Student: What is the target, and where does the binder sit?

Tutor: It is a DUF3577 domain-containing protein from Neisseriaceae, possibly just one domain of it. The site spans several strands and nearby loops. The structures and all effects on binding are computed, with nothing measured.

Student: The target sequence is: MSNQVQNQQVPAYFDLTADGVGFMNRPRVVQGKRGSEYFSCTIQALHGDADEKSRFDVRIVGGKAKELFAKLLEEFPDLLSSDYKRRPTVFVGFRVGDLRPVVFETNSKNDKNEPVKVNTPSIDARLLKFKFIKVNRQVWYTEKNDTQAPASEDVAA

The starting minibinder, 63 residues long, is: SKVSIFFFFGRDRNGRRPRYILILKLVERERGKRREIIVTLTIIRIAPDGRVSYATYTNRYYQ

A model of the two together, with the target as the first chain:
Amino acid sequence: MSNQVQNQQVPAYFDLTADGVGFMNRPRVVQGKRGSEYFSCTIQALHGDADEKSRFDVRIVGGKAKELFAKLLEEFPDLLSSDYKRRPTVFVGFRVGDLRPVVFETNSKNDKNEPVKVNTPSIDARLLKFKFIKVNRQVWYTEKNDTQAPASEDVAA
Amino acid sequence: SKVSIFFFFGRDRNGRRPRYILILKLVERERGKRREIIVTLTIIRIAPDGRVSYATYTNRYYQ
């Protein structure tokens, strides 16, 4: 029996939103039970010299962001290829909010190479907007409010 | 227990570059007849002027 009961203790109004840049992978459409669908992906946020990546699993919630995400998958279907070497590289400027810790079960192996299920923590967030989207280092979208997207070669990888 | 620590540079809406330290911690323990799973996200924001602020979010699950 597995009951998931959420009990949050959060400071009253410390509302964290963060802008950053990072690589998108695992774009997907998630089928909800009430017939609703939502878009999701993983963003590996760019940071300094740490070996571990700042990974966010996000639900795309901004209206324009949803539109862009749908067009991205339509125009670049290889993003969904099972051969990950065929997938184009997607680099985004983004804003996220509503960061929350979550737990899900993963399949792993113990020290004897036997399959086990482990509880794996992760960070979920809500993607509020894309500031720019580059595909294979080429600007595909940029926000049109007098902000110029970075040049394709200026992005740290 | 399991602890993961992440670092990244952000940009606030004033264009400043705060640093973020995200500490994701998982604890599993017995609680009566059930197993309790506690996951905690602590966000430490270090402003460019050195001011530190933080927030802690906790979810609790039972199995």
């Amino acid at each position: 029996m597995s009951n998931q009961v959420q009990n949050q203790q959060v400071p009253a109004y410390f509302d964290l939103t963060a802008d950053g840049v990072g690589f998108m992978n695992r774009p997907r459409v998630v089928q909800g039970k009430r017939g609703s669908e939502y878009f999701s992906c993983t963003i590996q946020a760019l940071h300094g010299d740490a070996d571990e990546k700042s990974r966010f699993d996000v639900r795309i919630v901004g209206g324009k962001a949803k539109e862009l995400f749908a067009k991205l998958l339509e125009e670049f279907p290889d993003l969904l290829s099972s051969d990950y070497k065929r997938r184009p590289t997607v680099f985004v400027g983004f804003r996220v909010g509503d960061l929350r810790p979550v737990v899900f079960e993963t399949n792993s192996k113990n020290d004897k190479n036997e399959p086990v299920k482990v509880n794996t923590p992760s960070i979920d967030a809500r993607l509020l907007k894309f500031k720019f989207i580059k595909v294979n280092r080429q600007v595909w979208y940029t926000e049109k409010n007098d902000t110029q997207a970075p040049a394709s070669e200026d992005v740290a990888a | 227990s399991k602890v993961s620590i992440f670092f990244f540079f952000g940009r606030d809406r004033n264009g400043r570059r705060p640093r973020y330290i995200l500490i994701l911690k998982l604890v599993e323990r017995e609680r009566g007849k059930r197993r309790e799973i506690i996951v905690t996200l602590t966000i430490i924001r270090i402003a460019p002027d050195g001011r530190v602020s933080y927030a802690t979010y906790t979810n609790r699950y039972y199995q």

What does tyrosine in place of the binder's Leu24 do?

Tutor: It is predicted to bind worse than the template, our best design so far. Leucine, on the second strand, lies against the target's Pro101, Pro121, Ser122 and Ile123. Tyrosine keeps the prolines and hydrogen-bonds to the target's Val102 backbone, but loses the other two. The binder shifts, suggesting the ring is too bulky here.

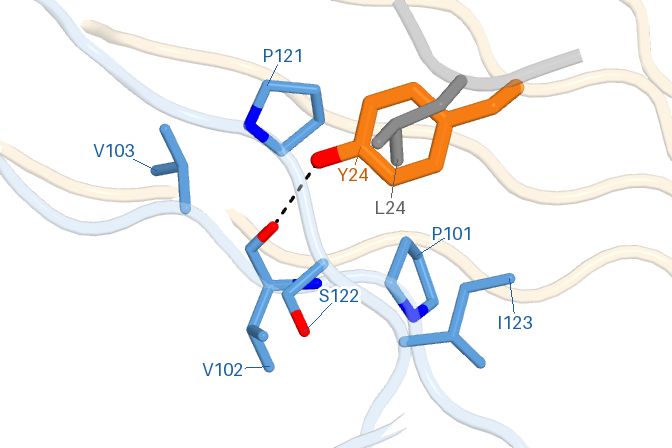
Tyrosine in place of Leu24 near target Pro101, Pro121 and Ile123, with the old side chain gray, the new orange and target residues blue. Each close-up shows one of several predicted models, with close polar atoms joined by dashes; a bond that most other predictions lack is treated as absent in the text.

Student: What about lysine in place of Phe6, with alanine in place of Leu22?

Tutor: The pair is predicted to be deleterious, with no reliable pose. These residues contact the target's Ser54 and Phe56, respectively. Both edits remove hydrophobic surface, so either could be responsible.

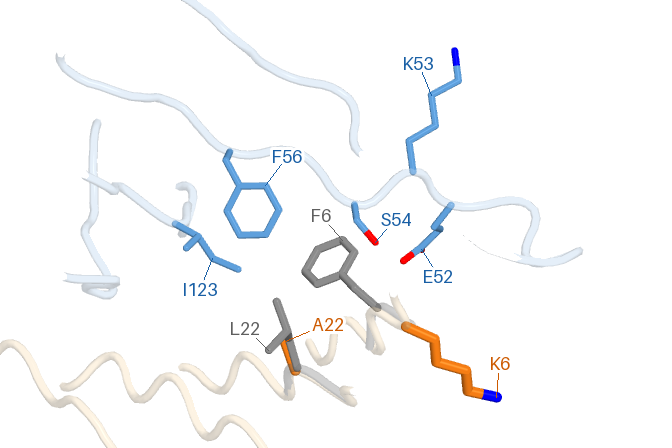
Lysine in place of Phe6 and alanine in place of Leu22, overlaid on the earlier pose near target Ser54 and Phe56.

Student: And valine in place of Ile43?

Tutor: This mutant is predicted to bind better and becomes the template. Isoleucine, on the third strand, meets the target's Leu16 and Leu99, whereas valine only grazes Leu99. The binder's Phe6 also reaches target Lys53. A smaller side chain may ease the fit, but the contacts leave the gain unexplained.

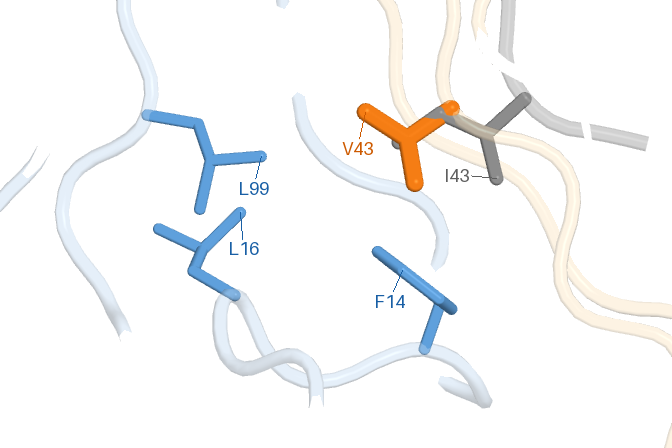
Valine in place of Ile43, near target Phe14, Leu16 and Leu99.

Student: Take tyrosine in place of Phe8, arginine in place of Glu28, phenylalanine in place of Leu41 and glycine in place of Ala55.

Tutor: That is predicted to bind far more weakly, and its placement is uncertain. In the template, Phe8, Leu41 and Ala55 cover hydrophobic target residues including Phe56, Leu99 and Phe14, while Glu28 hydrogen-bonds to target Asn119. No single edit can be blamed.

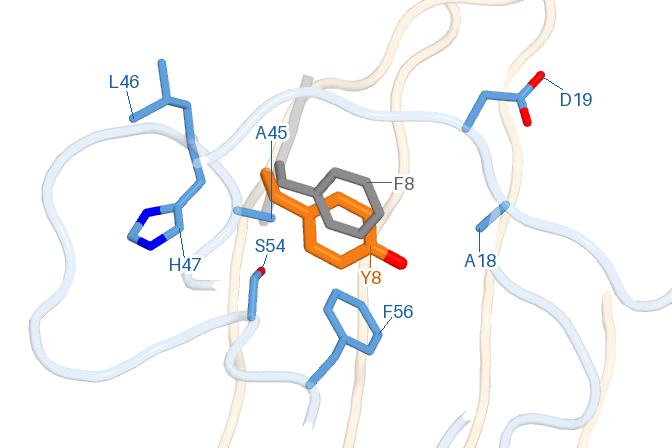
Tyrosine in place of Phe8, overlaid on the earlier pose near target His47 and Phe56.

Student: How about tyrosine in place of Phe6, valine in place of Leu26, lysine in place of Glu28 and valine in place of Tyr62?

Tutor: The set is predicted to be severely damaging, with no dependable pose. Phe6 normally contacts the target's Glu52 through Ser54 and Ile123, Leu26 and Glu28 both meet its Asn119, and Tyr62 hardly participates. Shortening Leu26 or reversing the neighboring charge might disturb that patch.

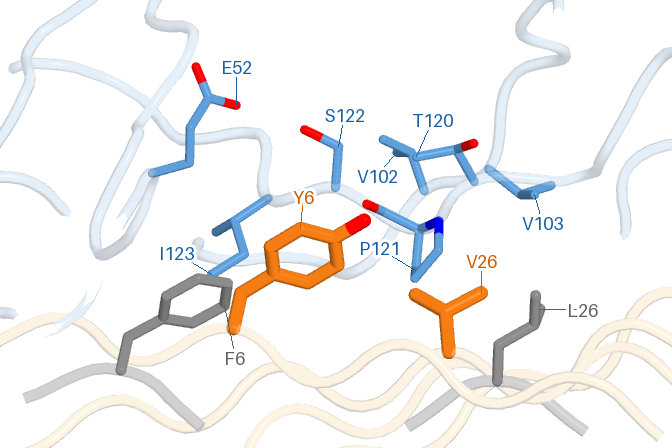
Tyrosine in place of Phe6 and valine in place of Leu26, overlaid on the earlier pose near target Glu52, Pro121 and Ile123.

Student: Valine in place of Arg45, plus tyrosine in place of Ser53?

Tutor: This is predicted to bind far worse, without a trustworthy pose. Arg45 has no lasting contact, and Ser53 rests on the target's Phe14. Tyrosine might crowd that ring, though the edits cannot be separated.

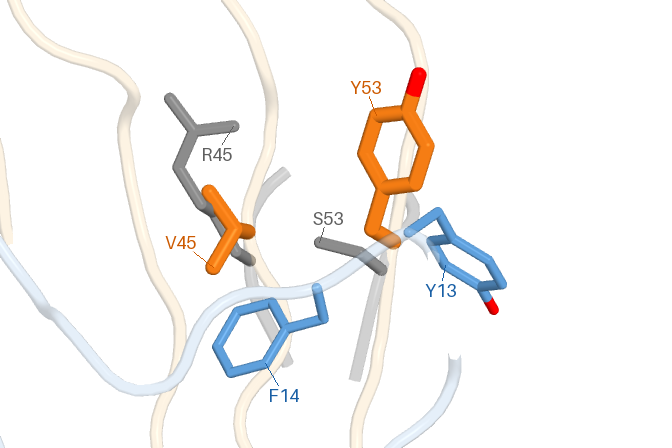
Valine in place of Arg45 and tyrosine in place of Ser53, overlaid on the earlier pose near target Tyr13 and Phe14.

Student: What happens with glycine in place of Phe8?

Tutor: It is predicted to bind more weakly. The ring, on the first strand, covers the target's Gly20, His47 and Phe56. Glycine only brushes His47 and the binder moves, probably because that space goes unfilled.

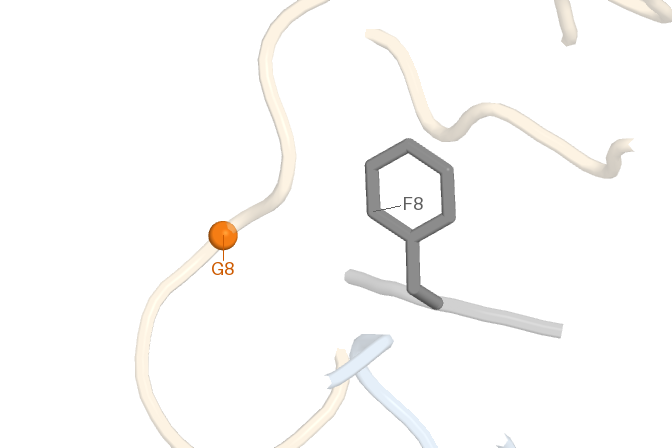
Glycine in place of Phe8, with the old binder overlaid on the new pose and no target residue close enough to draw.

Student: And arginine in place of Ser53?

Tutor: The edit is predicted to be neutral, so the template stays. Serine touches the target's Phe14 and arginine finds no stable partner, suggesting that this contact contributes little.

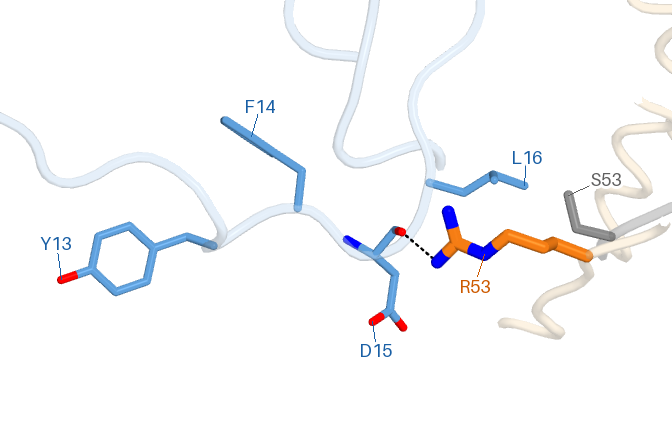
Arginine in place of Ser53, near target Tyr13, Phe14 and Asp15.

Student: Glutamine in place of Thr56?

Tutor: That is predicted to be strongly deleterious, leaving the pose uncertain. Threonine only skims the target's Asn7 and Gln8, so contacts do not explain it. Its branched side chain favors strands and may support the binder's fold.

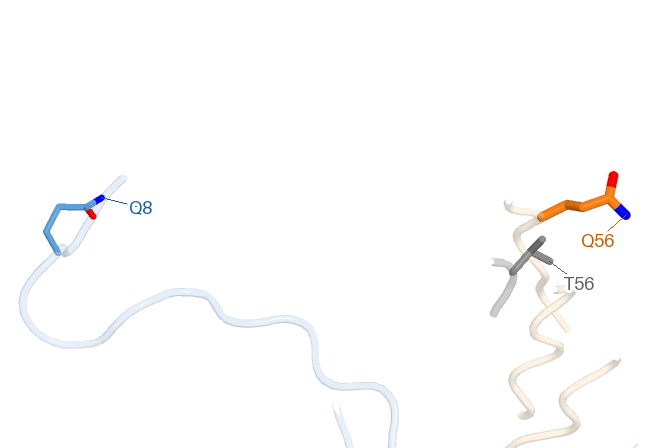
Glutamine in place of Thr56, near target Gln8.

Student: What about aspartate in place of Leu41?

Tutor: The mutant is predicted to bind far worse, with no convincing pose. Leucine nestles among the target's Leu99, Pro101 and Ile123. Burying a charge there would likely cost it its surrounding water with little in return.

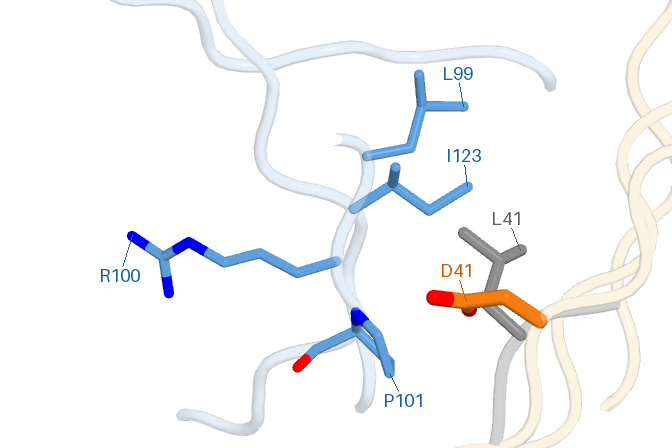
Aspartate in place of Leu41, overlaid on the earlier pose near target Leu99, Pro101 and Ile123.

Student: And leucine in place of Val39?

Tutor: It is predicted to be damaging. Valine meets the target's Pro101 and Val102, and leucine adds Val103 and Pro121. However, the binder shifts, Leu41 loses target Ile123, and Tyr20 loses its hydrogen bond to target Asp19. Extra bulk seems to spoil the fit elsewhere.

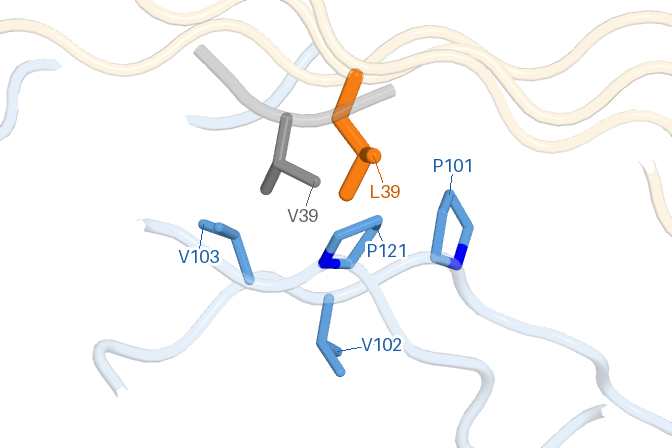
Leucine in place of Val39, near target Pro101, Val103 and Pro121.

Student: Threonine in place of Phe7?

Tutor: This is predicted to be tolerated, and the template is unchanged. A backbone hydrogen bond to the target's His47 gives way to glancing contacts nearby, while the binder's Leu41 gains target Arg100. The ring appears dispensable.

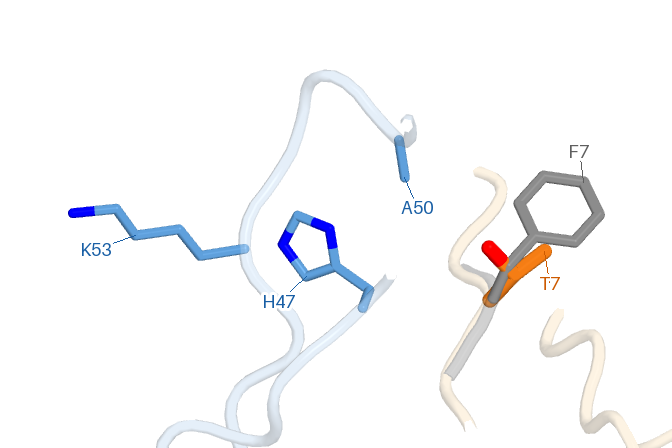
Threonine in place of Phe7, near target His47, Ala50 and Lys53.

Student: Consider methionine in place of Phe8, serine in place of Phe9, arginine in place of Ser53 and arginine in place of Tyr57.

Tutor: Together they are predicted to bind far more tightly, making a new template. Flexible Met8 keeps the target's Gly20 and Phe56, trading His47 for Ala18, Ala45 and Phe94. Position 9 stays peripheral, and position 53 still meets target Phe14. Where Tyr57 lay on target Pro101, arginine forms a salt bridge with Asp98 and a hydrogen bond to the Leu99 backbone. The binder's Gly10 also gains a backbone hydrogen bond with target Asp19. Met8 and Arg57 are plausible contributors, but neither is isolated.

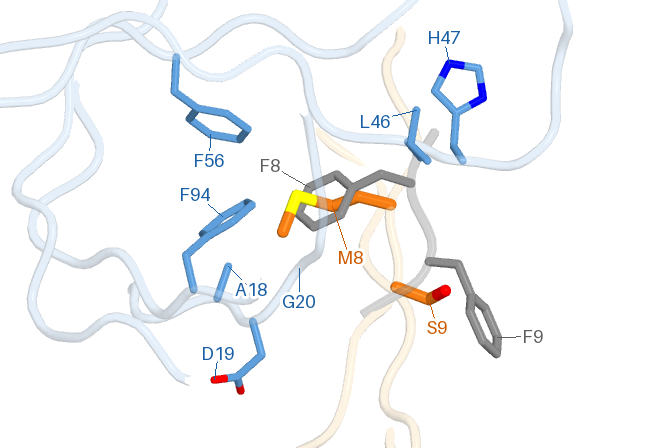
Methionine in place of Phe8 and serine in place of Phe9, near target Ala18, Gly20, Phe56 and Phe94.

Student: What of valine in place of Pro18, with glutamine in place of Glu28?

Tutor: The pair is predicted to be beneficial and is carried forward. Neither residue at 18 holds a target contact, and glutamine keeps glutamate's hydrogen bond to the target's Asn119. The contacts offer no clear cause, though valine generally suits a strand better than proline.

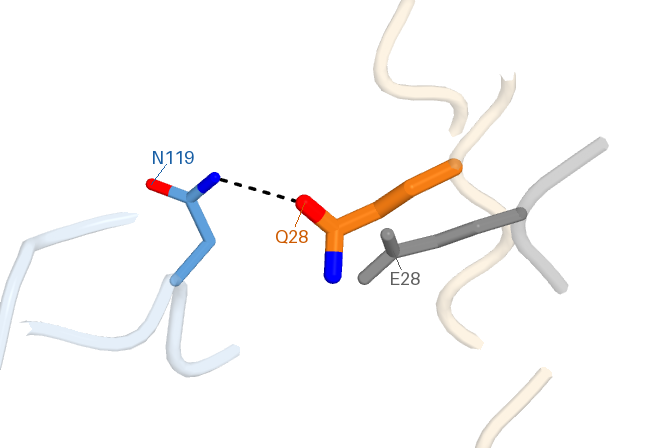
Glutamine in place of Glu28, beside target Asn119.

Student: And threonine in place of Tyr20?

Tutor: It is predicted to bind worse. Tyrosine lies on the target's Ala18 and hydrogen-bonds to its Asp19 backbone; threonine does neither, presumably being too short. The binder shifts, Met8 loses target Ala45, and Arg11 approaches the like-charged target Arg95.

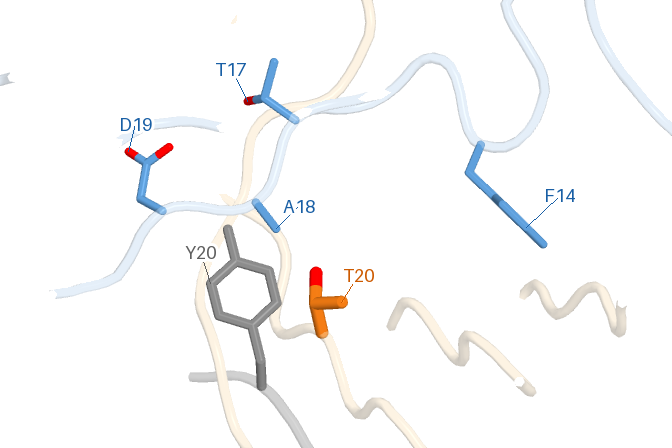
Threonine in place of Tyr20, near target Ala18 and Asp19.

Student: How about alanine in place of Gly10, arginine in place of Asn14, phenylalanine in place of Leu26 and alanine in place of Val39?

Tutor: This mutant is predicted to bind more weakly. Ala10 touches the target's Asp19 and Gly20 but lacks glycine's backbone hydrogen bond, and Arg14 loses a faint contact with target Thr147. Phe26 picks up target Val103 as Ala39 gives it up. The losses may outweigh that gain, though individual effects are unresolved.

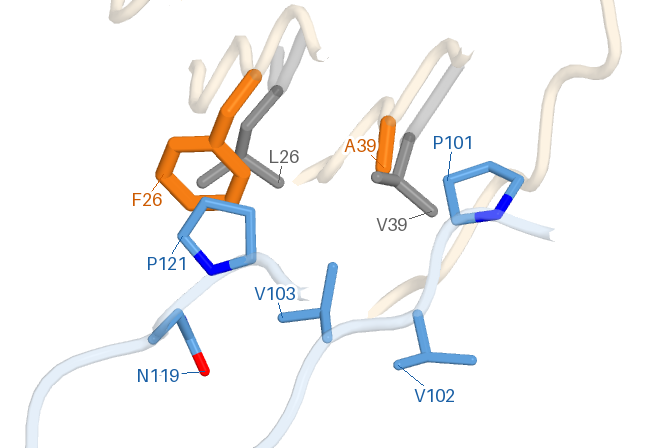
Phenylalanine in place of Leu26 and alanine in place of Val39, near target Pro101, Val103 and Pro121.

Student: Glycine in place of Gln28, with methionine in place of Arg57?

Tutor: That is predicted to be highly deleterious. Glycine drops the hydrogen bond to the target's Asn119, while methionine keeps target Pro101 but loses Arg100 and the Asp98 salt bridge. These polar links probably matter, in unknown shares.

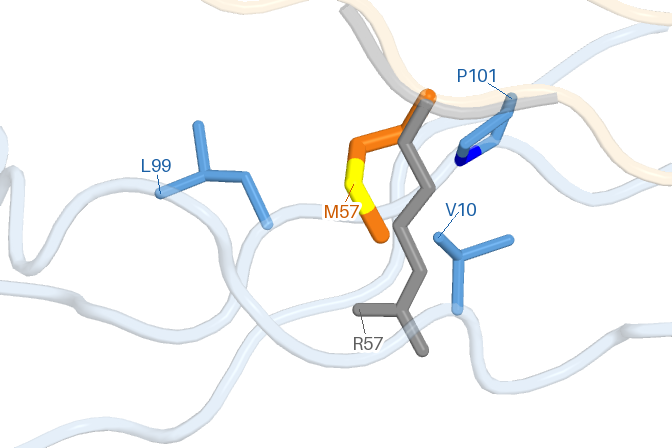
Methionine in place of Arg57, with the old binder overlaid on the new pose near target Leu99 and Pro101.

Student: Which design is best overall?

Tutor: The template carrying Met8, Ser9, Val18, Gln28, Val43, Arg53 and Arg57. It is predicted to bind far better than the start, with a confidently modelled interface.

Its sequence is: SKVSIFFMSGRDRNGRRVRYILILKLVQRERGKRREIIVTLTVIRIAPDGRVRYATRTNRYYQ

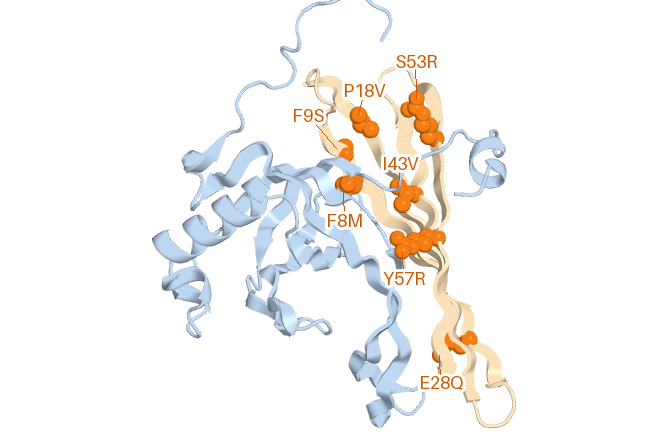
The final complex, with the target pale blue, the binder pale orange and side chains that differ from the start as orange spheres.

Student: So what does this target want from a binder?

Tutor: The predictions favor closely fitting hydrophobic side chains: Leu24, Val39 and Leu41 around the target's Pro101, valine at 43 near its Leu16, and a substantial nonpolar residue at 8, such as methionine, against its Phe56.

Around these, they favor Tyr20 and Gly10 hydrogen-bonding to the target's Asp19, Gln28 to its Asn119, and Arg57 pairing with its Asp98, although only Tyr20 among these is changed alone. Positions 7 and 53 allow some variation. They disfavor extra bulk at 24 or 39, aspartate at 41, glycine at 8, threonine at 20 and glutamine at 56.